Student: The target is the ribonuclease P protein component from an unclassified Spiroplasma: MKNSRIIKKNYEFEKIITKKNFLKNQSFVIYSIKNNENILKYGISVSKKNWKAWERNKIKRQVRSIIWEYIKTSENHSVDIIVMVRKEFEKKSFNENTNEFIKLVNKLRK

The starting nanobody, numbered sequentially, is: QVKLEESGGGLVQAGGSLRLSCAASGSLSDIKSIGWFRQAPGKEREFVADIFLVSGGTYYADSVKGRFTIYRDNYKNTVYLQMNSLKPEDTAVYYCNAIDYPEGEQYWGQGTQVTVSS

Modelled complex:
């Protein structure tokens, strides 16, 4: 089956962001909306204000890796999320940012 | 810094109409959307409508679709909420909201009271 977890279209981002349901820590702002599909769907947003194109691509790859590590080790969520990357992300290690992500997404289960 | 000022609230009979205004000022270049939430006494603040400034996309809560219309005036940095066919359950304080992308910061106005009498 094709990977249906990735949110790419602009209007899909807007539908999630418009609900203004978010959690925030040093590394991430995560907007979310529940879905009925028993999977975690995700989109990633990295600012042009803070980073050049090559930096944004590197950050997106790192965030995708963090998200897939979470998906592999956790029960399925029925949630769509938009992961926005804050400037402090670059000051933390991959493991630190993984922990920051897990912390936020686990709050969504509750 | 972004400042939002609401106006246009008031008392109206059921079935009537009101237009709310949200005048935005300050550093607007990073604002992605401006929209409206409302809060009735004893209830949580709920989403009403949103407009995304670059795409022009508009989004509505199911409870207001077909009755409310959100639109903007680019020249005045003002977003409007036209509320038609008002019902007593629309009674609430209406708050203007803006979201700053990429940091996800949100800005809120002071609110304007809308009261719909039967």
């Amino acid at each position: 089956m094709k990977n249906s977890r990735i949110i790419k279209k602009n209007y899909e981002f807007e539908k999630i962001i418009t609900k203004k349901n978010f959690l925030k820590n040093q590394s991430f702002v995560i907007y979310s909306i529940k879905n009925n599909e028993n999977i975690l769907k995700y989109g990633i947003s990295v600012s042009k204000k803070n980073w050049k194109a090559w930096e944004r691509n590197k950050i997106k790859r790192q965030v995708r890796s963090i998200i897939w590590e979470y998906i592999k080790t956790s029960e399925n969520h029925s949630v769509d999320i938009i992961v926005m990357v804050r400037k402090e992300f670059e000051k933390k290690s991959f493991n630190e940012n993984t922990n920051e992500f897990i912390k936020l997404v686990n709050k969504l289960r509750k | 810094q972004v400042k939002l000022e609401e106006s246009g609230g008031g008392l109206v009979q059921a079935g009537g109409s009101l237009r709310l205004s949200c005048a935005a000022s300050g550093s607007l270049s990073d604002i992605k959307s401006i929209g409206w939430f409302r809060q009735a006494p004893g209830k949580e603040r709920e989403f009403v409508a949103d407009i995304f400034l670059v795409s022009g996309g508009t989004y509505y809560a199911d409870s207001v679709k077909g009755r409310f219309t959100i639109y903007r005036d680019n020249y005045k940095n003002t977003v409007y909420l036209q509320m038609n066919s008002l019902k007593p359950e629309d009674t609430a304080v209406y708050y203007c909201n803006a979201i700053d992308y990429p940091e996800g910061e949100q800005y809120w106005g002071q609110g304007t009271q809308v009261t719909v009498s039967s």

How does it sit?

Tutor: Its CDR2 lies along a target helix: binder Phe52 and Tyr59 pack around target Glu14 and Thr18, and binder Asp50 forms a salt bridge with target Lys20. CDR3 covers the target's strands, while CDR1's Asp30 pairs with target Lys49. Every structure and outcome here is a prediction, with no measured affinity behind it.

Student: What if we swap binder Asp30 to Met, Ser33 to Asn and Phe52 to Met?

Tutor: Computed binding drops sharply. No reliable pose emerges; losing the salt bridge to target Lys49 or the ring against the helix could contribute.

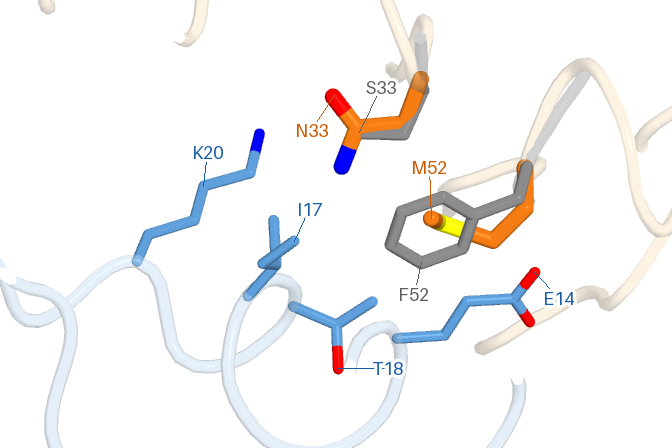
Phe52 to Met and Ser33 to Asn near target Glu14, Ile17, Thr18 and Lys20, with old side chains gray, new ones orange and target residues blue. Only one of the repeated predictions is pictured each time, with dashes for its possible hydrogen bonds; the text goes by what most predictions agree on, which may be fewer bonds.

Student: Phe52 to Arg, with Gln106 to Asp in CDR3?

Tutor: The modelled interaction gets much weaker, and the placement is uncertain. Arginine may be a poor substitute for a ring against greasy target Ile17.

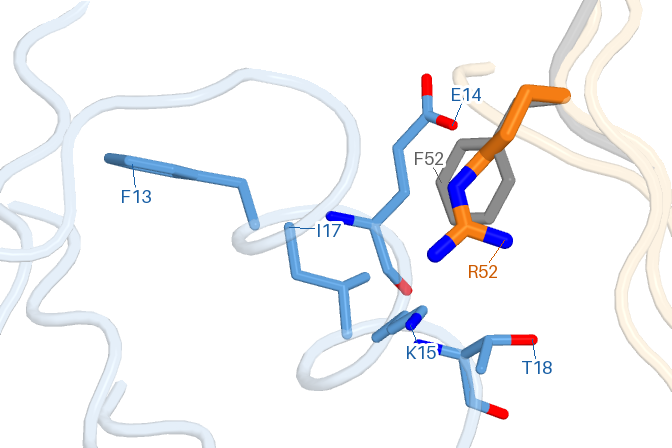
Phe52 to Arg, overlaid on the earlier pose, near target Glu14, Ile17 and Thr18.

Student: Within CDR2, Ser55 to Arg, Gly57 to Asn and Tyr59 to Phe?

Tutor: Computed binding goes up, making this the running best. Arg55 replaces a hydrogen bond to target Glu14 with a salt bridge and packs against target Asn10. Phe59 keeps its packing but loses its hydrogen bond to Glu14, while Asn57 gains one. Charge pairing plausibly helps, though no swap is isolated.

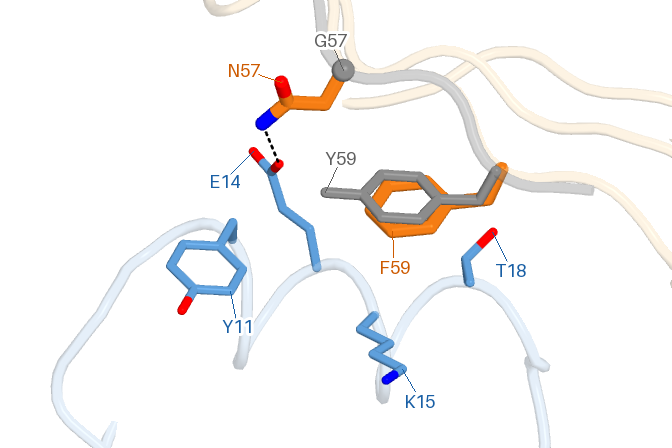
Tyr59 to Phe and Gly57 to Asn near target Tyr11, Glu14, Lys15 and Thr18.

Student: From there, Asp50 to Tyr and Asn57 to Tyr?

Tutor: Down goes computed binding, a long way, with no dependable pose. Asp50 was bonding to target Thr18 and Lys20, and tyrosine cannot replace its charge.

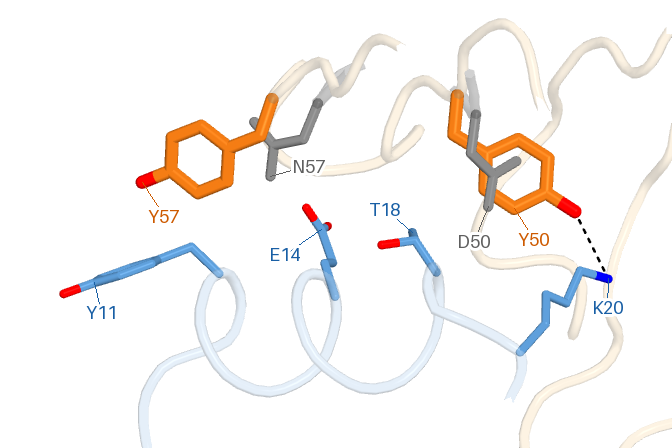
Asp50 to Tyr and Asn57 to Tyr near target Glu14, Thr18 and Lys20.

Student: Asn57 to Ser, plus Ile99 to Met, Tyr101 to Ile and Glu103 to Asp in CDR3?

Tutor: The modelled interaction gets much stronger, and this becomes the running best. Ser57 still bonds to target Glu14, and Met99 adds target Phe22 to its packing. Ile101 gives up a hydrogen bond to target Ser45 but nestles against Ile17, Tyr31 and Met84, with a backbone hydrogen bond to Tyr31. Position 103 loses its salt bridge to target Arg86, but it and binder Gly104 gain backbone hydrogen bonds to target Lys24. Together, the swaps seem to seat CDR3 better on the strands.

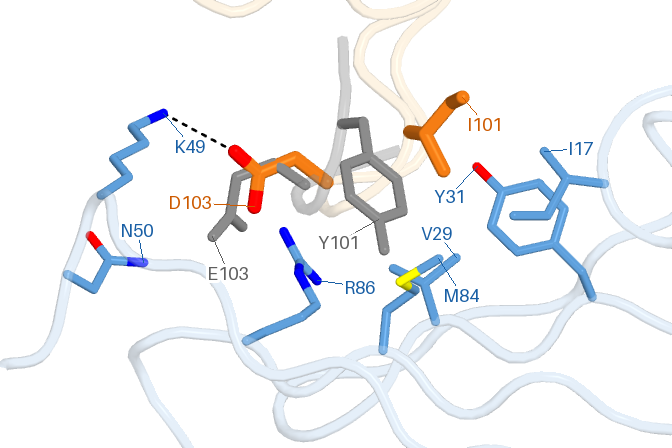
Tyr101 to Ile and Glu103 to Asp near target Ile17, Tyr31, Met84 and Arg86.

Student: Ser33 to Arg and Ser57 to Asp?

Tutor: This mutant's computed binding falls steeply. Its pose is unresolved, but each swap may put like charges together: Arg33 near target Lys20, Asp57 near target Glu14.

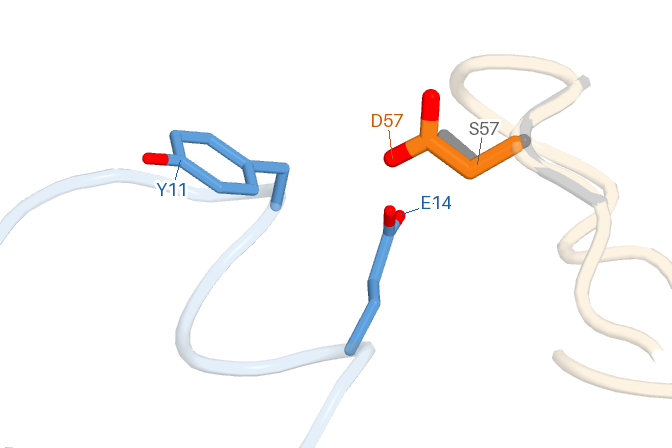
Ser57 to Asp, overlaid on the earlier pose, near target Tyr11 and Glu14.

Student: Ser57 to Gly, Asp103 to Tyr and Gly104 to Asp?

Tutor: The modelled interaction is far weaker, without a trustworthy placement. Glycine lacks the hydroxyl for target Glu14, and the other swaps may distort the backbone that meets target Lys24.

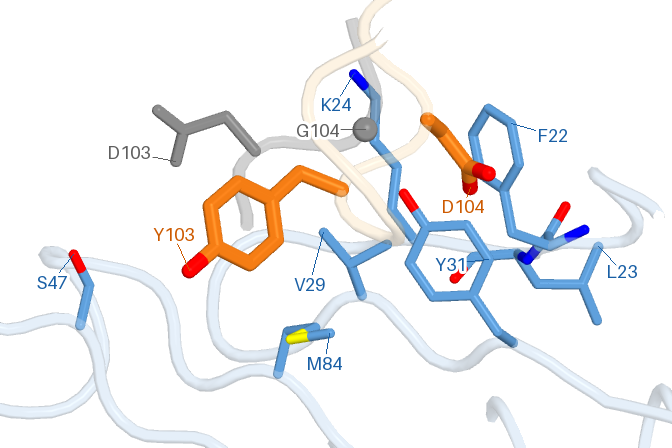
Asp103 to Tyr and Gly104 to Asp, overlaid on the earlier pose, near target Phe22, Lys24 and Val29.

Student: Phe59 to Trp, Gly104 to Thr and Gln106 to Thr?

Tutor: Computed binding goes down heavily. Trp59 reaches target Tyr11 and bonds to Glu14, but leaves Thr18. Thr104 touches target Val29 and loses the backbone bond to Lys24, suggesting that glycine suits this spot.

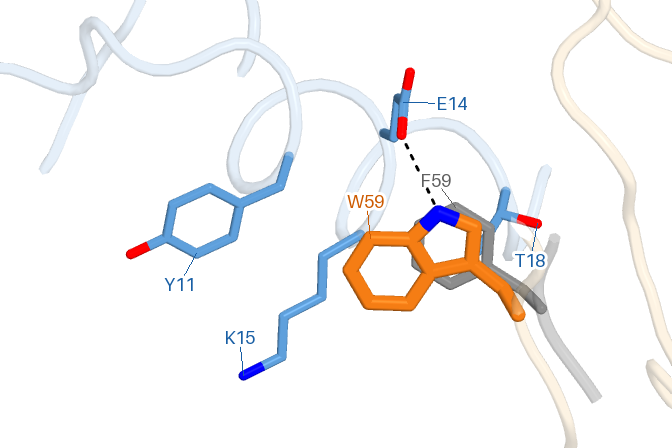
Phe59 to Trp near target Tyr11, Glu14, Lys15 and Thr18.

Student: Phe52 to Leu, Phe59 to Tyr, Ile101 to Tyr and Asp103 to Glu?

Tutor: A much weaker modelled interaction results, with no settled pose. Three swaps restore starting residues and the fourth removes the ring at target Ile17, so the cause stays open.

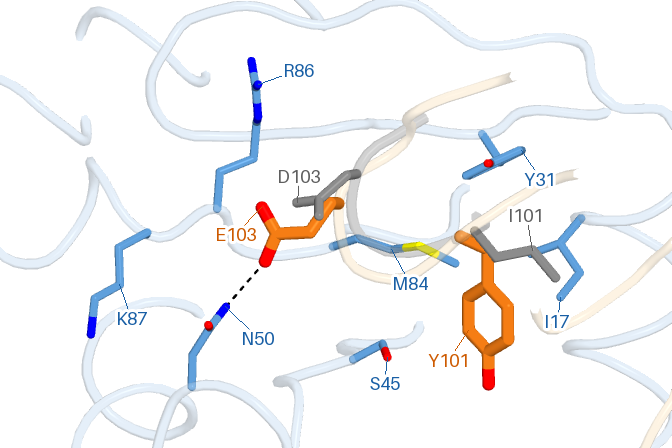
Ile101 to Tyr and Asp103 to Glu near target Ile17, Tyr31, Met84 and Arg86.

Student: Ile101 to Tyr, Pro102 to Arg and Gly104 to Glu?

Tutor: Computed binding plunges, and the pose is doubtful. All three enlarge the loop, perhaps crowding it, and Arg102 brings positive charge near target Arg86.

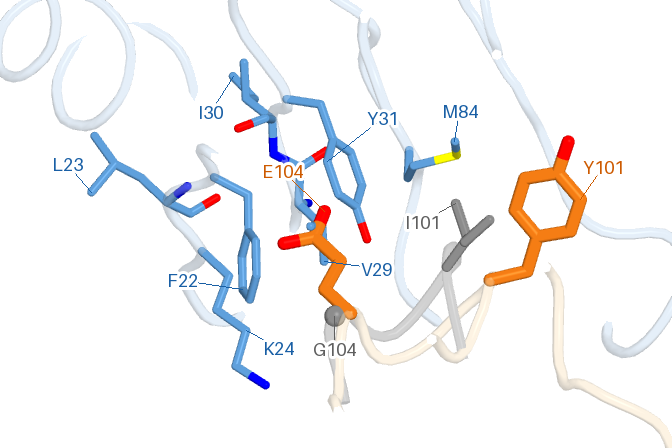
Gly104 to Glu and Ile101 to Tyr, overlaid on the earlier pose, near target Lys24, Tyr31 and Met84.

Student: Phe52 to Ile, Pro102 to Tyr and Gln106 to Leu?

Tutor: The modelled interaction weakens greatly. Ile52 touches the same helix residues, Tyr102 gains target Lys49 and Asn50, and Leu106 packs against target Lys20 and Phe22. Binder Asp50 loses its hydrogen bond to target Thr18, but the contacts don't readily explain so large a fall.

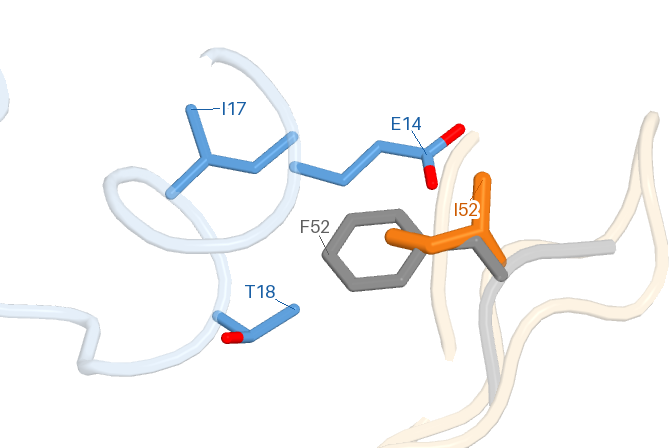
Phe52 to Ile near target Glu14, Ile17 and Thr18.

Student: Ser33 to Met, Arg55 to Lys, Ser57 to Ile and Phe59 to Trp?

Tutor: Computed binding is far lower, with no clear placement. Lysine keeps the charge, but isoleucine's side chain cannot hydrogen-bond to target Glu14, and the added bulk may crowd the helix.

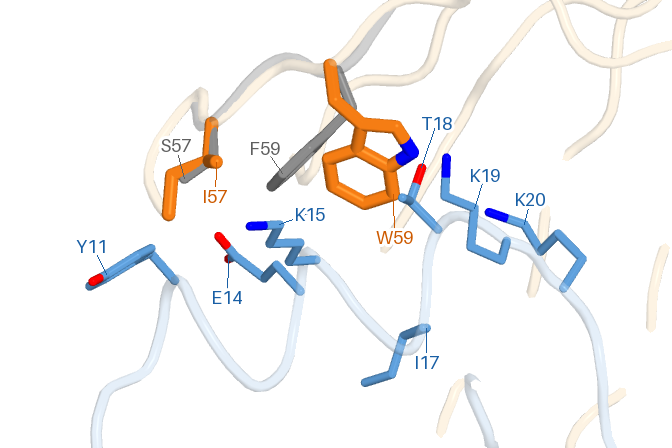
Phe59 to Trp and Ser57 to Ile, overlaid on the earlier pose, near target Tyr11, Glu14, Lys15 and Thr18.

Student: Phe52 to Leu, Ser57 to Ala, Asn97 to Tyr and Gly104 to Thr?

Tutor: The modelled interaction gets far weaker. Lacking a credible pose, we can only suspect the loss of the ring, hydroxyl or glycine that met the target.

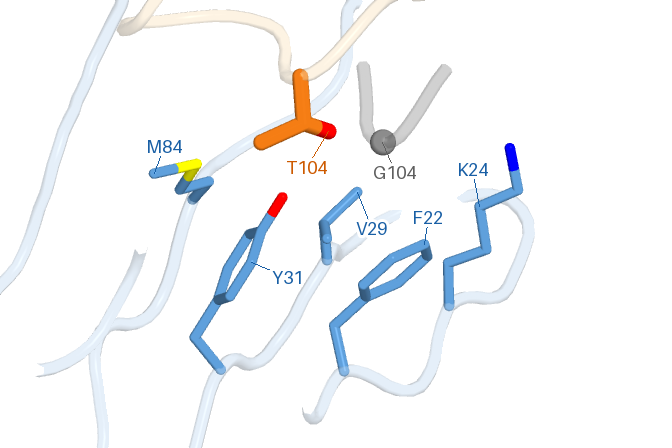
Gly104 to Thr near target Phe22, Lys24 and Val29.

Student: Arg55 to Ser, Phe59 to Tyr, Met99 to Phe and Ile101 to Tyr?

Tutor: Computed binding goes down markedly. Phe99 and Tyr101 keep their predecessors' partners, and Tyr59 bonds to target Glu14. However, Ser55 offers Glu14 only a hydrogen bond in place of the salt bridge, and binder Gly104 lets go of target Lys24. Either loss may matter.

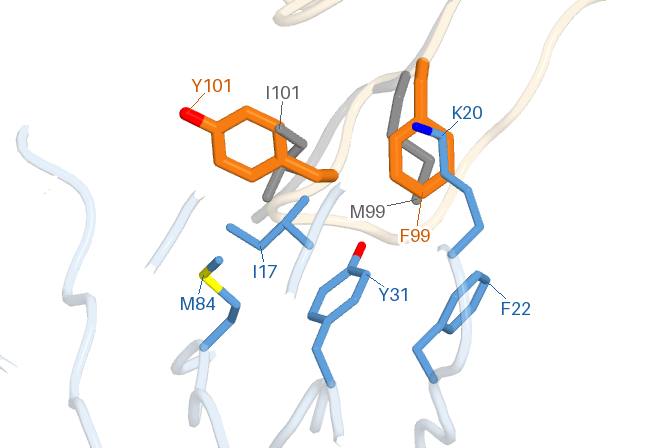
Ile101 to Tyr and Met99 to Phe near target Ile17, Phe22, Tyr31 and Met84.

Student: Ser57 to Tyr and Phe59 to Tyr?

Tutor: The modelled interaction gets weaker. Tyr57 only grazes target Glu14, where serine made a hydrogen bond. Tyr59 supplies one but slips off target Thr18, so two tyrosines may fit the helix less well.

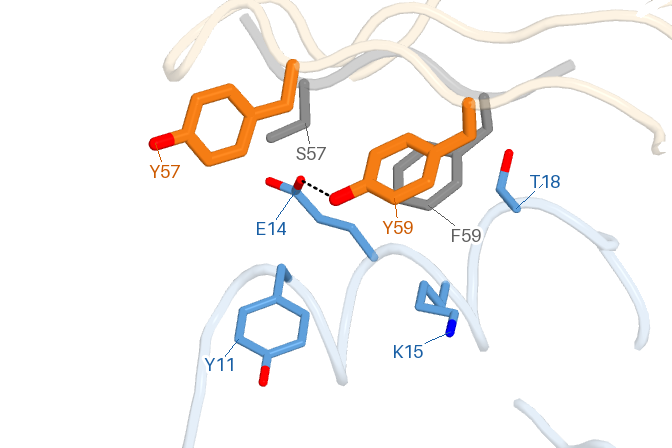
Phe59 to Tyr and Ser57 to Tyr near target Tyr11, Glu14, Lys15 and Thr18.

Student: Asn97 to Gln and Pro102 to Asp?

Tutor: Computed binding rises, giving a new running best. Gln97 still only brushes target Lys20. Asp102 makes light contacts, now including target Ser45 and Ser47, and binder Phe59 gains packing on target Tyr11. Extra negative charge near target Arg86 may help, but the contacts leave the reason unclear.

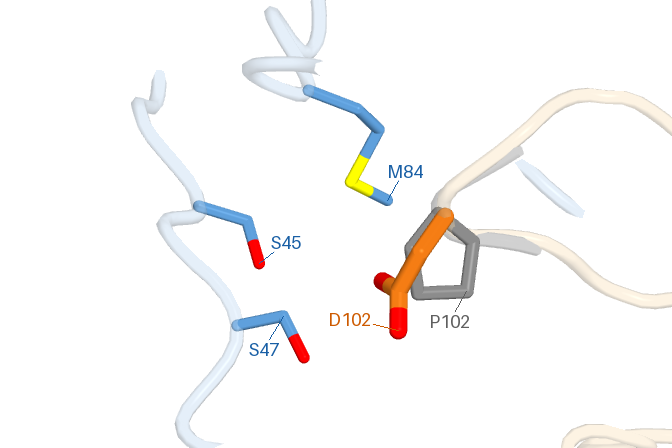
Pro102 to Asp near target Ser45, Ser47 and Met84.

Student: Which design is best overall?

Tutor: That one, with computed binding far above the start and a confidently predicted interface: QVKLEESGGGLVQAGGSLRLSCAASGSLSDIKSIGWFRQAPGKEREFVADIFLVRGSTFYADSVKGRFTIYRDNYKNTVYLQMNSLKPEDTAVYYCQAMDIDDGEQYWGQGTQVTVSS

It carries Arg55, Ser57, Phe59, Gln97, Met99, Ile101, Asp102 and Asp103.

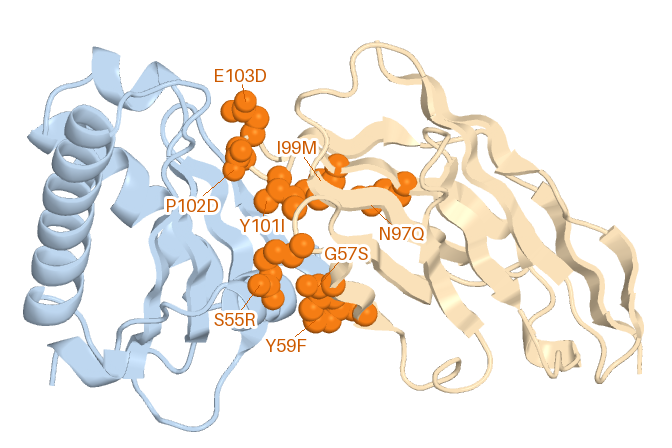
The whole final complex, target pale blue and binder pale orange, with side chains that differ from the start as orange spheres.

Student: So what does this target want?

Tutor: On the helix, the predictions favor binder phenylalanines at 52 and 59, with positive Arg55 and small, polar Ser57 meeting target Glu14. On the strands, they favor nonpolar, nonaromatic Met99 and Ile101 against target Tyr31 and its neighbors, and Gly104 bonding through its backbone to target Lys24.

Binder acids answer the target's positive charges: Asp30 pairs with Lys49, Asp50 with Lys20, Glu105 with Lys24, and Asp103, in the final design, with Lys49 and Arg86.

The predictions disfavor replacing Phe52, Asp50 or Gly104, putting bulk or negative charge at 57, and returning tyrosine to 101. Since swaps always came in groups, these preferences are inferences about combinations.